The target was the SWIRM domain of the SWI/SNF complex subunit SWI3 from Saccharomyces cerevisiae.

Target sequence: IVIPSYSKWFNLEKIHSIEVQSLPEFFTNRIPSKTPEVYMRYRNFMVNSYRLNPNEYFSVTTARRNVSGDAAALFRLHKFLTKWGLINYQVDSKLLPK

Starting minibinder sequence: NHRIRILKKQIKIVDNMLMPLIGIHDILSLIKARLDKLAKKNPKKKKIIRKKQKIVNKKLKIVNRPIVPLIDIYDKLEIELHREKRKAAQ

Co-folded model of the target and the binder:
Amino acid sequence: IVIPSYSKWFNLEKIHSIEVQSLPEFFTNRIPSKTPEVYMRYRNFMVNSYRLNPNEYFSVTTARRNVSGDAAALFRLHKFLTKWGLINYQVDSKLLPK
Amino acid sequence: NHRIRILKKQIKIVDNMLMPLIGIHDILSLIKARLDKLAKKNPKKKKIIRKKQKIVNKKLKIVNRPIVPLIDIYDKLEIELHREKRKAAQ
């Protein structure tokens, strides 16, 4: 699995401060269903599901069918993981060796 | 590259429709969580708090209704963009 160099901080076993800053709703204890434990479960499901079939686009709809989270939270998580190239990452053709 | 630019523009339009709805959903969710806590703390005011809970839940249903179809459109556009980027890399 290829991930961008700027995402080397990512660890399936840990939560990095970038994640806390980007998705604070899971870390403020304001909503009982949004906790760091729930975040890690959603995140790891999405990353692992993508890695099992990296040639296929992993969609928000796929996540919604498989985890019991609100659509807004799953949408934000999907955007975050896609932005960091942890899911749906395509190697830039300009960077490929010739 | 022309099709990729069009798809990126369409995705931005859908995102701009989604983000305000998600913002409203988040505010209503926080209000709901606070009302649920207040109902536990103040059993004497249960009827008043329950009435407010009913209003917030109704507003959540209204806001949530367009979110799912917009996510479906967003997903279709992203899948097409993914395919076009793969073609351009060949």

All structures and effects on binding were computed rather than measured.

The first mutant changed binder isoleucine 22 to tyrosine and lysine 37 to asparagine, both in helix 1. Its affinity was estimated to be far lower than that of the template (the best design so far, here the starting sequence). Tyr22 kept the isoleucine's contacts with target Ala72 and Phe75 and added Ala71, but binder His25 lost its packing against target Asp70 and Ala72, and binder Asp26 came near the like-charged Asp70. Position 37 made no steady contact in either form, so the bulky ring was the likelier cause. Neither edit was kept.

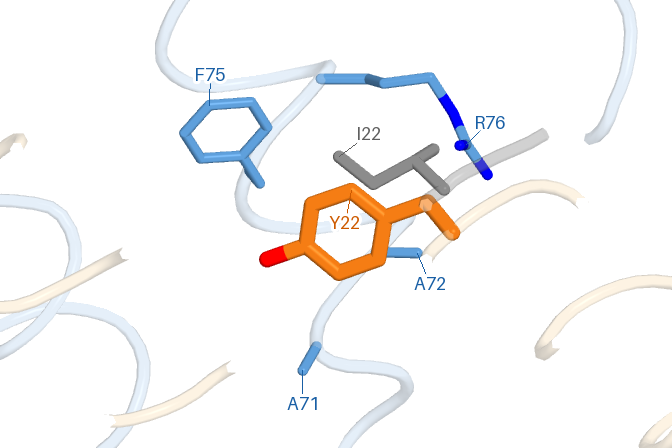
Isoleucine 22 to tyrosine, with the old side chain in gray, the new one in orange, and target Ala71, Ala72, Phe75 and Arg76 in blue. Only one of the repeated predictions is pictured each time, with dashes for its possible hydrogen bonds; the text counts only contacts that most of the models share.

Carrying aspartate 26 to tyrosine in helix 1, the binder was predicted to be improved in binding. The aspartate had formed a salt bridge with target Arg76. The tyrosine instead lay against target Glu25, while binder Ile22 gained contact with Arg76. A neutral ring may have suited a site near acidic target residues better than a carboxylate did. This mutant became the template.

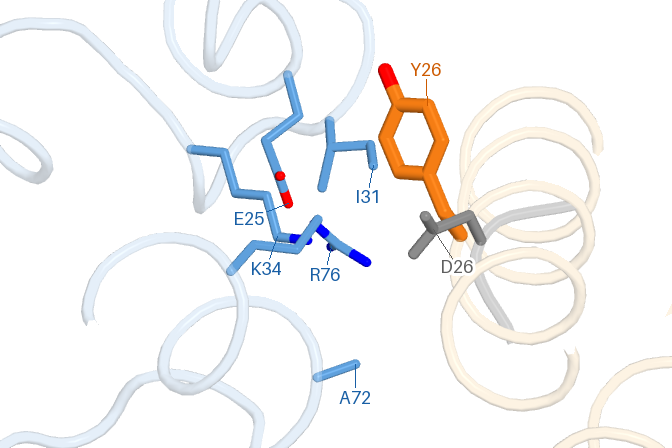
Aspartate 26 to tyrosine, with target Glu25, Ile31, Lys34, Ala72 and Arg76.

The mutant with lysine 85 to leucine, in helix 2, was expected to bind about as well as the template. Leucine preserved the contact with target Gln90 and also reached target Leu96. The added nonpolar contact near the end of the target chain apparently counted for little, and the edit was not retained.

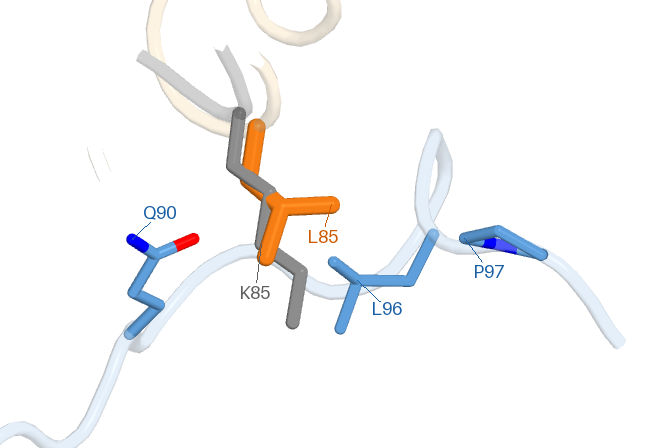
Lysine 85 to leucine, with target Gln90, Leu96 and Pro97.

With leucine 30 to isoleucine in helix 1 and glutamate 78 to glutamine in helix 2, the modelled interaction probably suffered. Both positions kept their target partners, Arg30 and Ile31 for the first and Tyr57 for the second. Binder His82 lost its hydrogen bond and packing with target Gln90, but new contacts formed nearby, leaving no clear explanation. The template was unchanged.

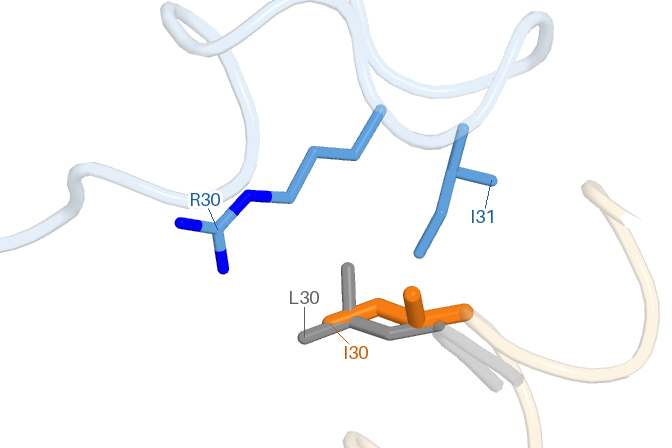
Leucine 30 to isoleucine, with target Arg30 and Ile31.

Isoleucine 71 to glutamate and aspartate 75 to phenylalanine, made together in helix 2, appeared highly detrimental to predicted binding. Binder Ile71 had rested against target Val60, Ala71 and Phe75, while binder Asp75 had hydrogen-bonded to the backbone of target Val60 and Thr61 and to the Thr61 side chain. The mutant could not be placed reliably on the target. Either a charge on the nonpolar patch or the loss of those hydrogen bonds could have been responsible, and both edits were discarded.

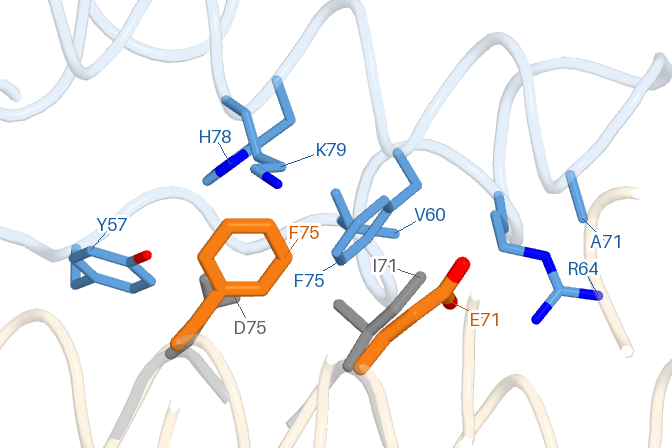
Aspartate 75 to phenylalanine and isoleucine 71 to glutamate, with the old binder laid onto the new pose and target residues including Val60, Arg64, Ala71 and Phe75.

With isoleucine 22 to valine in helix 1 and tyrosine 74 to phenylalanine in helix 2, the computed affinity rose slightly. Valine kept the packing against target Ala72, Phe75 and Arg76, along with a hydrogen bond from its own backbone to Arg76. Binder Phe74 still met target Phe75 and now also touched Val60. Removing the hydroxyl may have suited this nonpolar patch, although the pairing left the credit unassigned. Both edits entered the template.

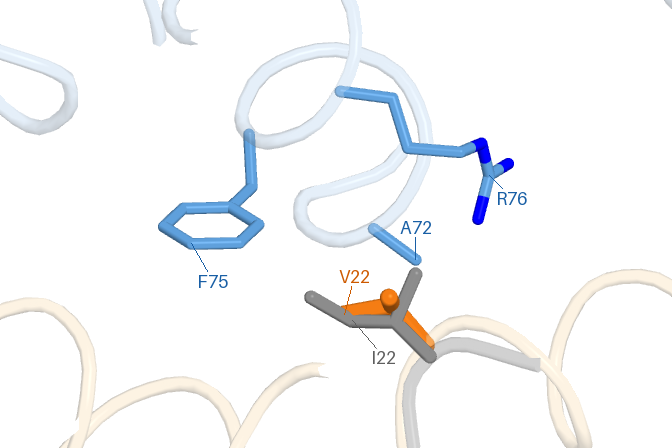
Isoleucine 22 to valine, with target Ala72, Phe75 and Arg76.

The mutant combining isoleucine 67 to leucine and histidine 82 to threonine, both in helix 2, had an estimated affinity close to the template's. Position 67 only grazed the target in either form. His82 had hydrogen-bonded to target Asn55 and Gln90 and lain against Tyr57, whereas threonine merely brushed Tyr57. Those bonds were perhaps dispensable, or offset by new contacts such as that of binder Met19 with target Phe75. Neither edit was kept.

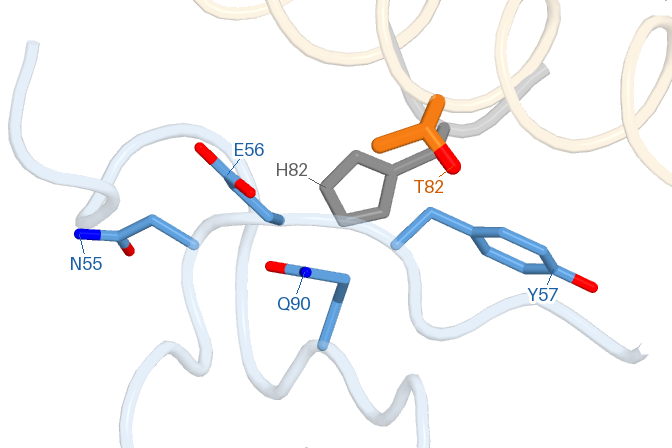
Histidine 82 to threonine, with target Asn55, Glu56, Tyr57 and Gln90.

Carrying glutamate 78 to asparagine alone, the binder was essentially unchanged in predicted binding. The shorter, neutral side chain met target Tyr57 as the glutamate had, suggesting that this contact did not require a negative charge. The template stayed as it was.

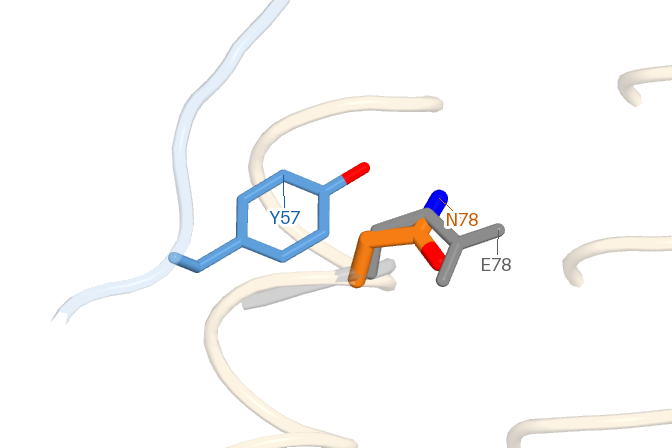
Glutamate 78 to asparagine, with target Tyr57.

The mutant with valine 68 to glutamine and glutamate 78 to methionine, both in helix 2, was expected to bind about as tightly as the template. Gln68 kept the valine's contact with target Arg64 and added hydrogen bonds to it and to Thr61, while Met78 stayed against target Tyr57. However, binder Ile71 lost contact with target Ala71, and binder Asp75 its packing against target Val60. Gains and losses may have cancelled, and the edits were dropped.

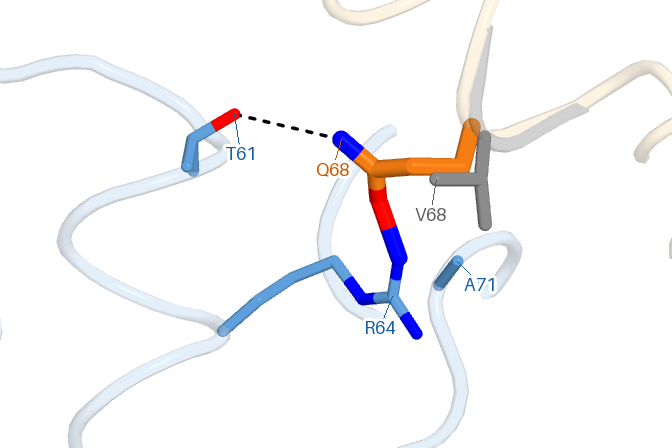
Valine 68 to glutamine, with target Thr61, Arg64 and Ala71.

When aspartate 15 was changed to serine in helix 1, the modelled interaction was largely unaffected. A salt bridge with target Lys79 gave way to a glancing contact. Salt bridges open to water often contribute little net energy, which may have been the case here. The template kept its aspartate.

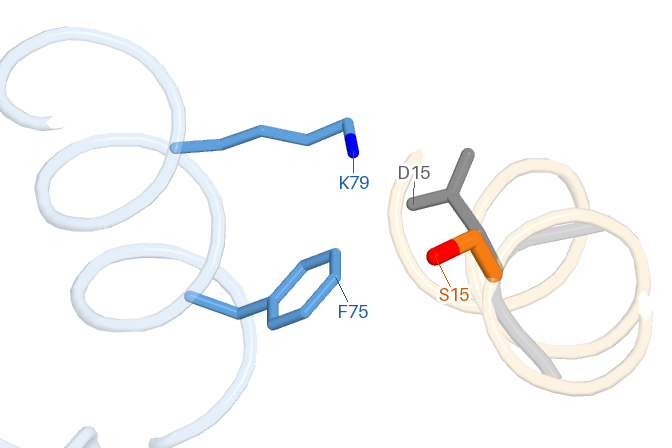
Aspartate 15 to serine, with target Phe75 and Lys79.

Tyrosine 26 to glutamine, combined with aspartate 75 to isoleucine, appeared severely detrimental to computed binding. The edits removed a ring that lay against target Glu25 and Ile31 and the carboxylate that bonded to target Val60 and Thr61, and no dependable binding mode emerged. As with phenylalanine earlier, a nonpolar side chain at binder position 75 could not accept hydrogen bonds. This suggested a shared cause, although each mutant had a second edit. The pair was rejected.

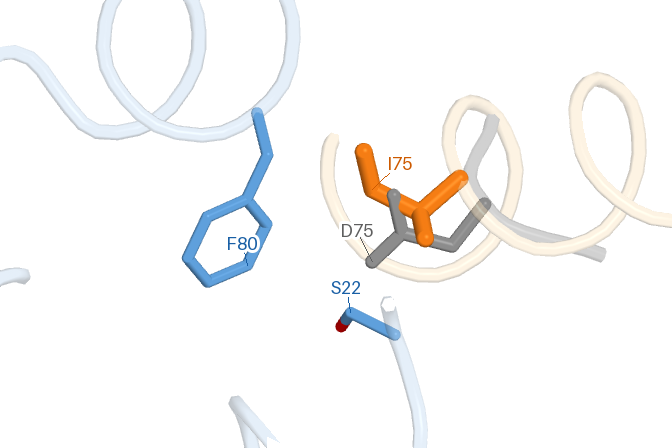
Aspartate 75 to isoleucine, with the old binder laid onto the new pose and target Ser22 and Phe80.

With phenylalanine 74 to methionine and isoleucine 79 to valine in helix 2, the predicted affinity stayed about where it was. Methionine gave up the ring's contacts with target Val60 and Phe75 and found no stable replacement, while valine preserved the contact with target Tyr57. The ring at position 74 therefore seemed inessential. Neither edit was carried forward.

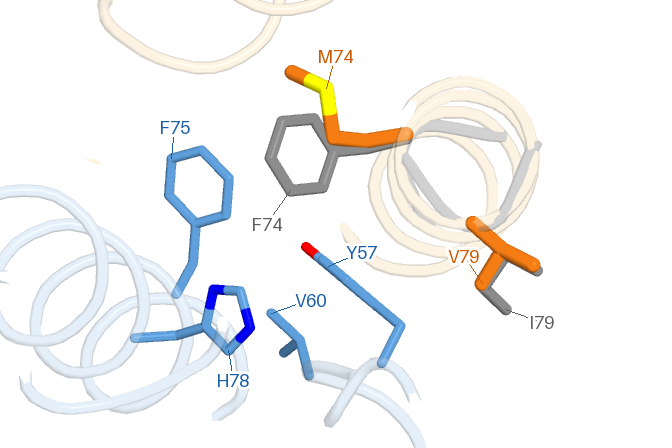
Phenylalanine 74 to methionine and isoleucine 79 to valine, with target Tyr57, Val60, Phe75 and His78.

For lysine 85 to asparagine, affinity was estimated to be close to that of the template. The shorter side chain no longer reached target Gln90, and binder His82 lost its hydrogen bond to the same residue. Together with the earlier leucine, this suggested that little depended on position 85. The edit was set aside.

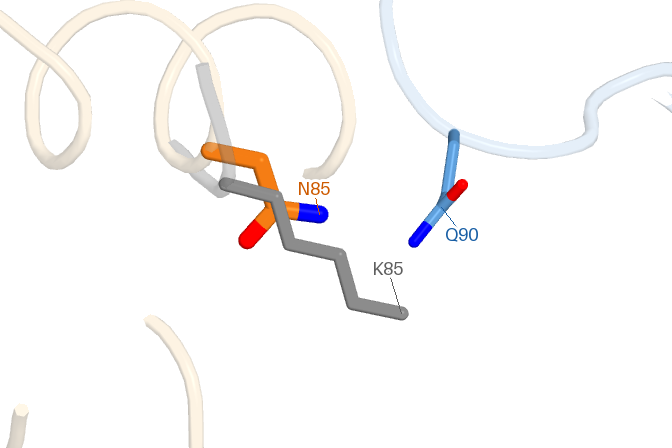
Lysine 85 to asparagine, with target Gln90.

Carrying histidine 25 to phenylalanine in helix 1 and glutamate 78 to asparagine in helix 2, the binder was slightly improved in predicted binding. Phe25 lay against target Asp70 and Ala72 as the histidine had, Asn78 remained on target Tyr57, and binder Met19 gained contact with target Phe75. Because the asparagine alone had made little difference to the same template, the phenylalanine was the likelier contributor, perhaps by offering Ala72 a less polar ring of similar size. This mutant became the template.

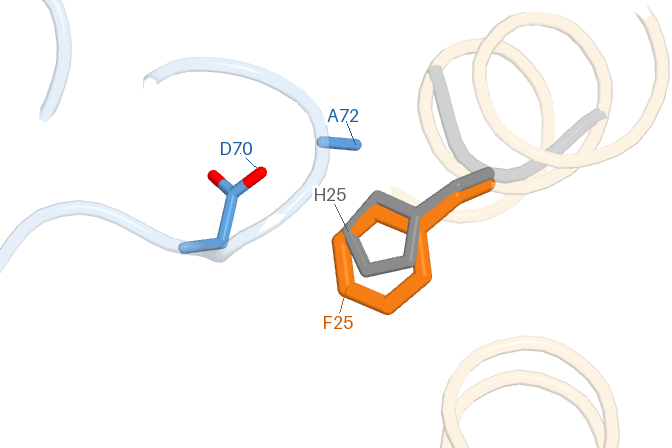
Histidine 25 to phenylalanine, with target Asp70 and Ala72.

The mutant with valine 22 to methionine in helix 1 and aspartate 72 to asparagine in helix 2 was expected to bind about as well as the template. Its pose, however, was different. Met22 lay against target Tyr6, Lys83 and Trp84 rather than Ala72, Phe75 and Arg76, and binder Asn72 lacked the aspartate's hydrogen bond to target Thr61. The result therefore did not show that methionine fitted the original site, and the edits were not adopted.

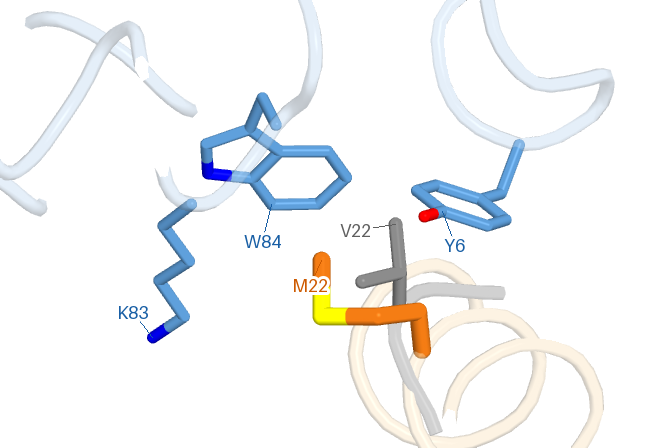
Valine 22 to methionine, with the old binder laid onto the new pose and target Tyr6, Lys83 and Trp84.

On returning valine 22 to isoleucine, the modelled interaction was essentially unaffected. Both residues contacted target Ala72, Phe75 and Arg76 and made the same backbone hydrogen bond to Arg76. The site seemed to accept either branched side chain, with little regard for the extra carbon. Valine remained in the template.

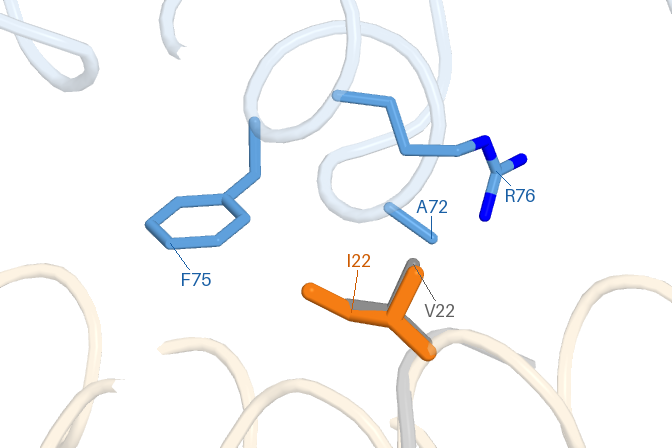
Valine 22 to isoleucine, with target Ala72, Phe75 and Arg76.

Aspartate 15 to tryptophan appeared inconsequential for predicted binding. The indole exchanged the salt bridge with target Lys79 for packing against Lys79 and Phe75. Meanwhile, binder Asp72 lost its hydrogen bond to target Thr61, and binder Phe74 its contact with target Val60. With serine also tolerated, position 15 seemed permissive in both size and charge. The edit was not kept.

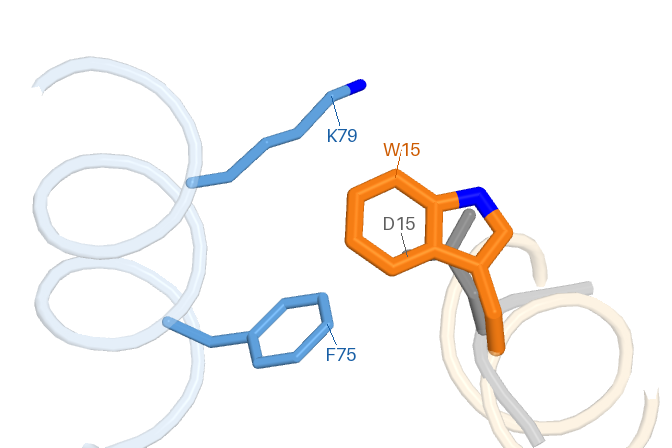
Aspartate 15 to tryptophan, with target Phe75 and Lys79.

With glycine 23 to tryptophan in helix 1 and arginine 86 to serine in helix 2, the computed affinity remained much the same. Tryptophan rested against target Arg76, which the glycine had scarcely reached, while serine gave up the contact with target Asn55 and only skimmed Gln90. Hydrogen bonds from binder Val22 and Asp72 to the target also disappeared, possibly offsetting the new packing. The template was retained.

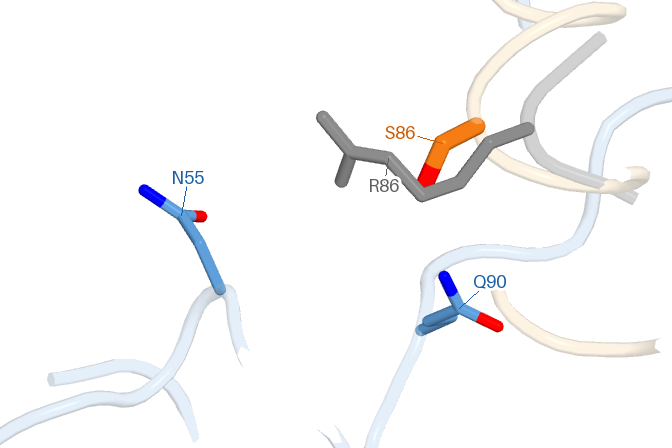
Arginine 86 to serine, with target Asn55 and Gln90.

For phenylalanine 25 to tryptophan, affinity was estimated to be far below that of the template. The indole kept the contacts with target Asp70 and Ala72 and added Lys34 and Ala73. Along helix 1, however, binder Met19 parted from target Phe75, binder Tyr26 parted from target Ile31, and binder Val22 lost its backbone hydrogen bond to target Arg76. A site that accommodated histidine and phenylalanine probably could not take the double ring without disturbing the helix. The edit was rejected.

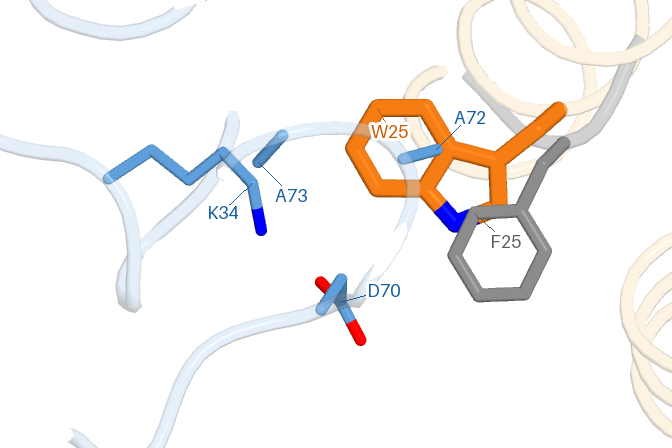
Phenylalanine 25 to tryptophan, with target Lys34, Asp70, Ala72 and Ala73.

The best design overall thus carried isoleucine 22 to valine, histidine 25 to phenylalanine, aspartate 26 to tyrosine, tyrosine 74 to phenylalanine and glutamate 78 to asparagine. It was predicted to bind far better than the starting design, through a confidently modelled interface.

Final sequence: NHRIRILKKQIKIVDNMLMPLVGIFYILSLIKARLDKLAKKNPKKKKIIRKKQKIVNKKLKIVNRPIVPLIDIFDKLNIELHREKRKAAQ

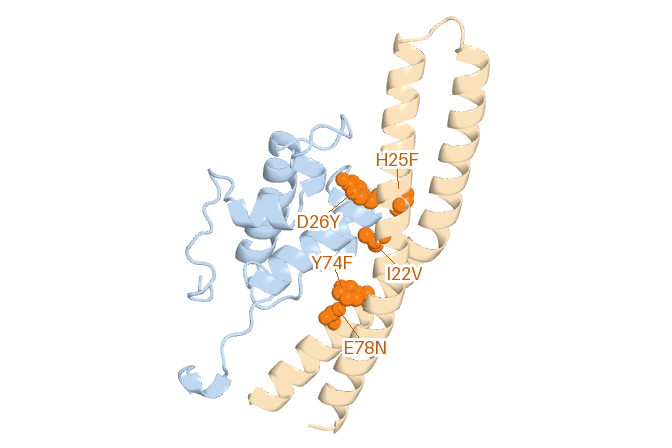
The whole final complex, with the target in pale blue, the binder in pale orange and the side chains that differ from the start as orange spheres.

Taken together, the predictions favored a binder that covered the target's nonpolar patch of Val60, Ala71, Ala72 and Phe75 with hydrophobic side chains from both helices. On binder helix 1, this meant valine or isoleucine at position 22 and phenylalanine at 25, alongside the unedited Leu18 and Met19. Tyrosine in place of aspartate at 26, facing target Glu25 and Ile31, gave the clearest single gain. On helix 2, the predictions favored keeping the nonpolar Ile71 on the patch and Asp75 as a hydrogen-bond acceptor for target Val60 and Thr61, although neither was edited alone.

Binder positions 15, 68, 74, 78, 79, 82, 85 and 86 tolerated at least some substitution, and extra contacts there did not reliably raise predicted affinity. The predictions argued against tryptophan at 25 and, less certainly because the edits came in pairs, against tyrosine at 22, a negative charge at 71 and a nonpolar side chain at 75. Around target Ala72 in particular, they favored side chains small enough to leave the neighbouring contacts intact.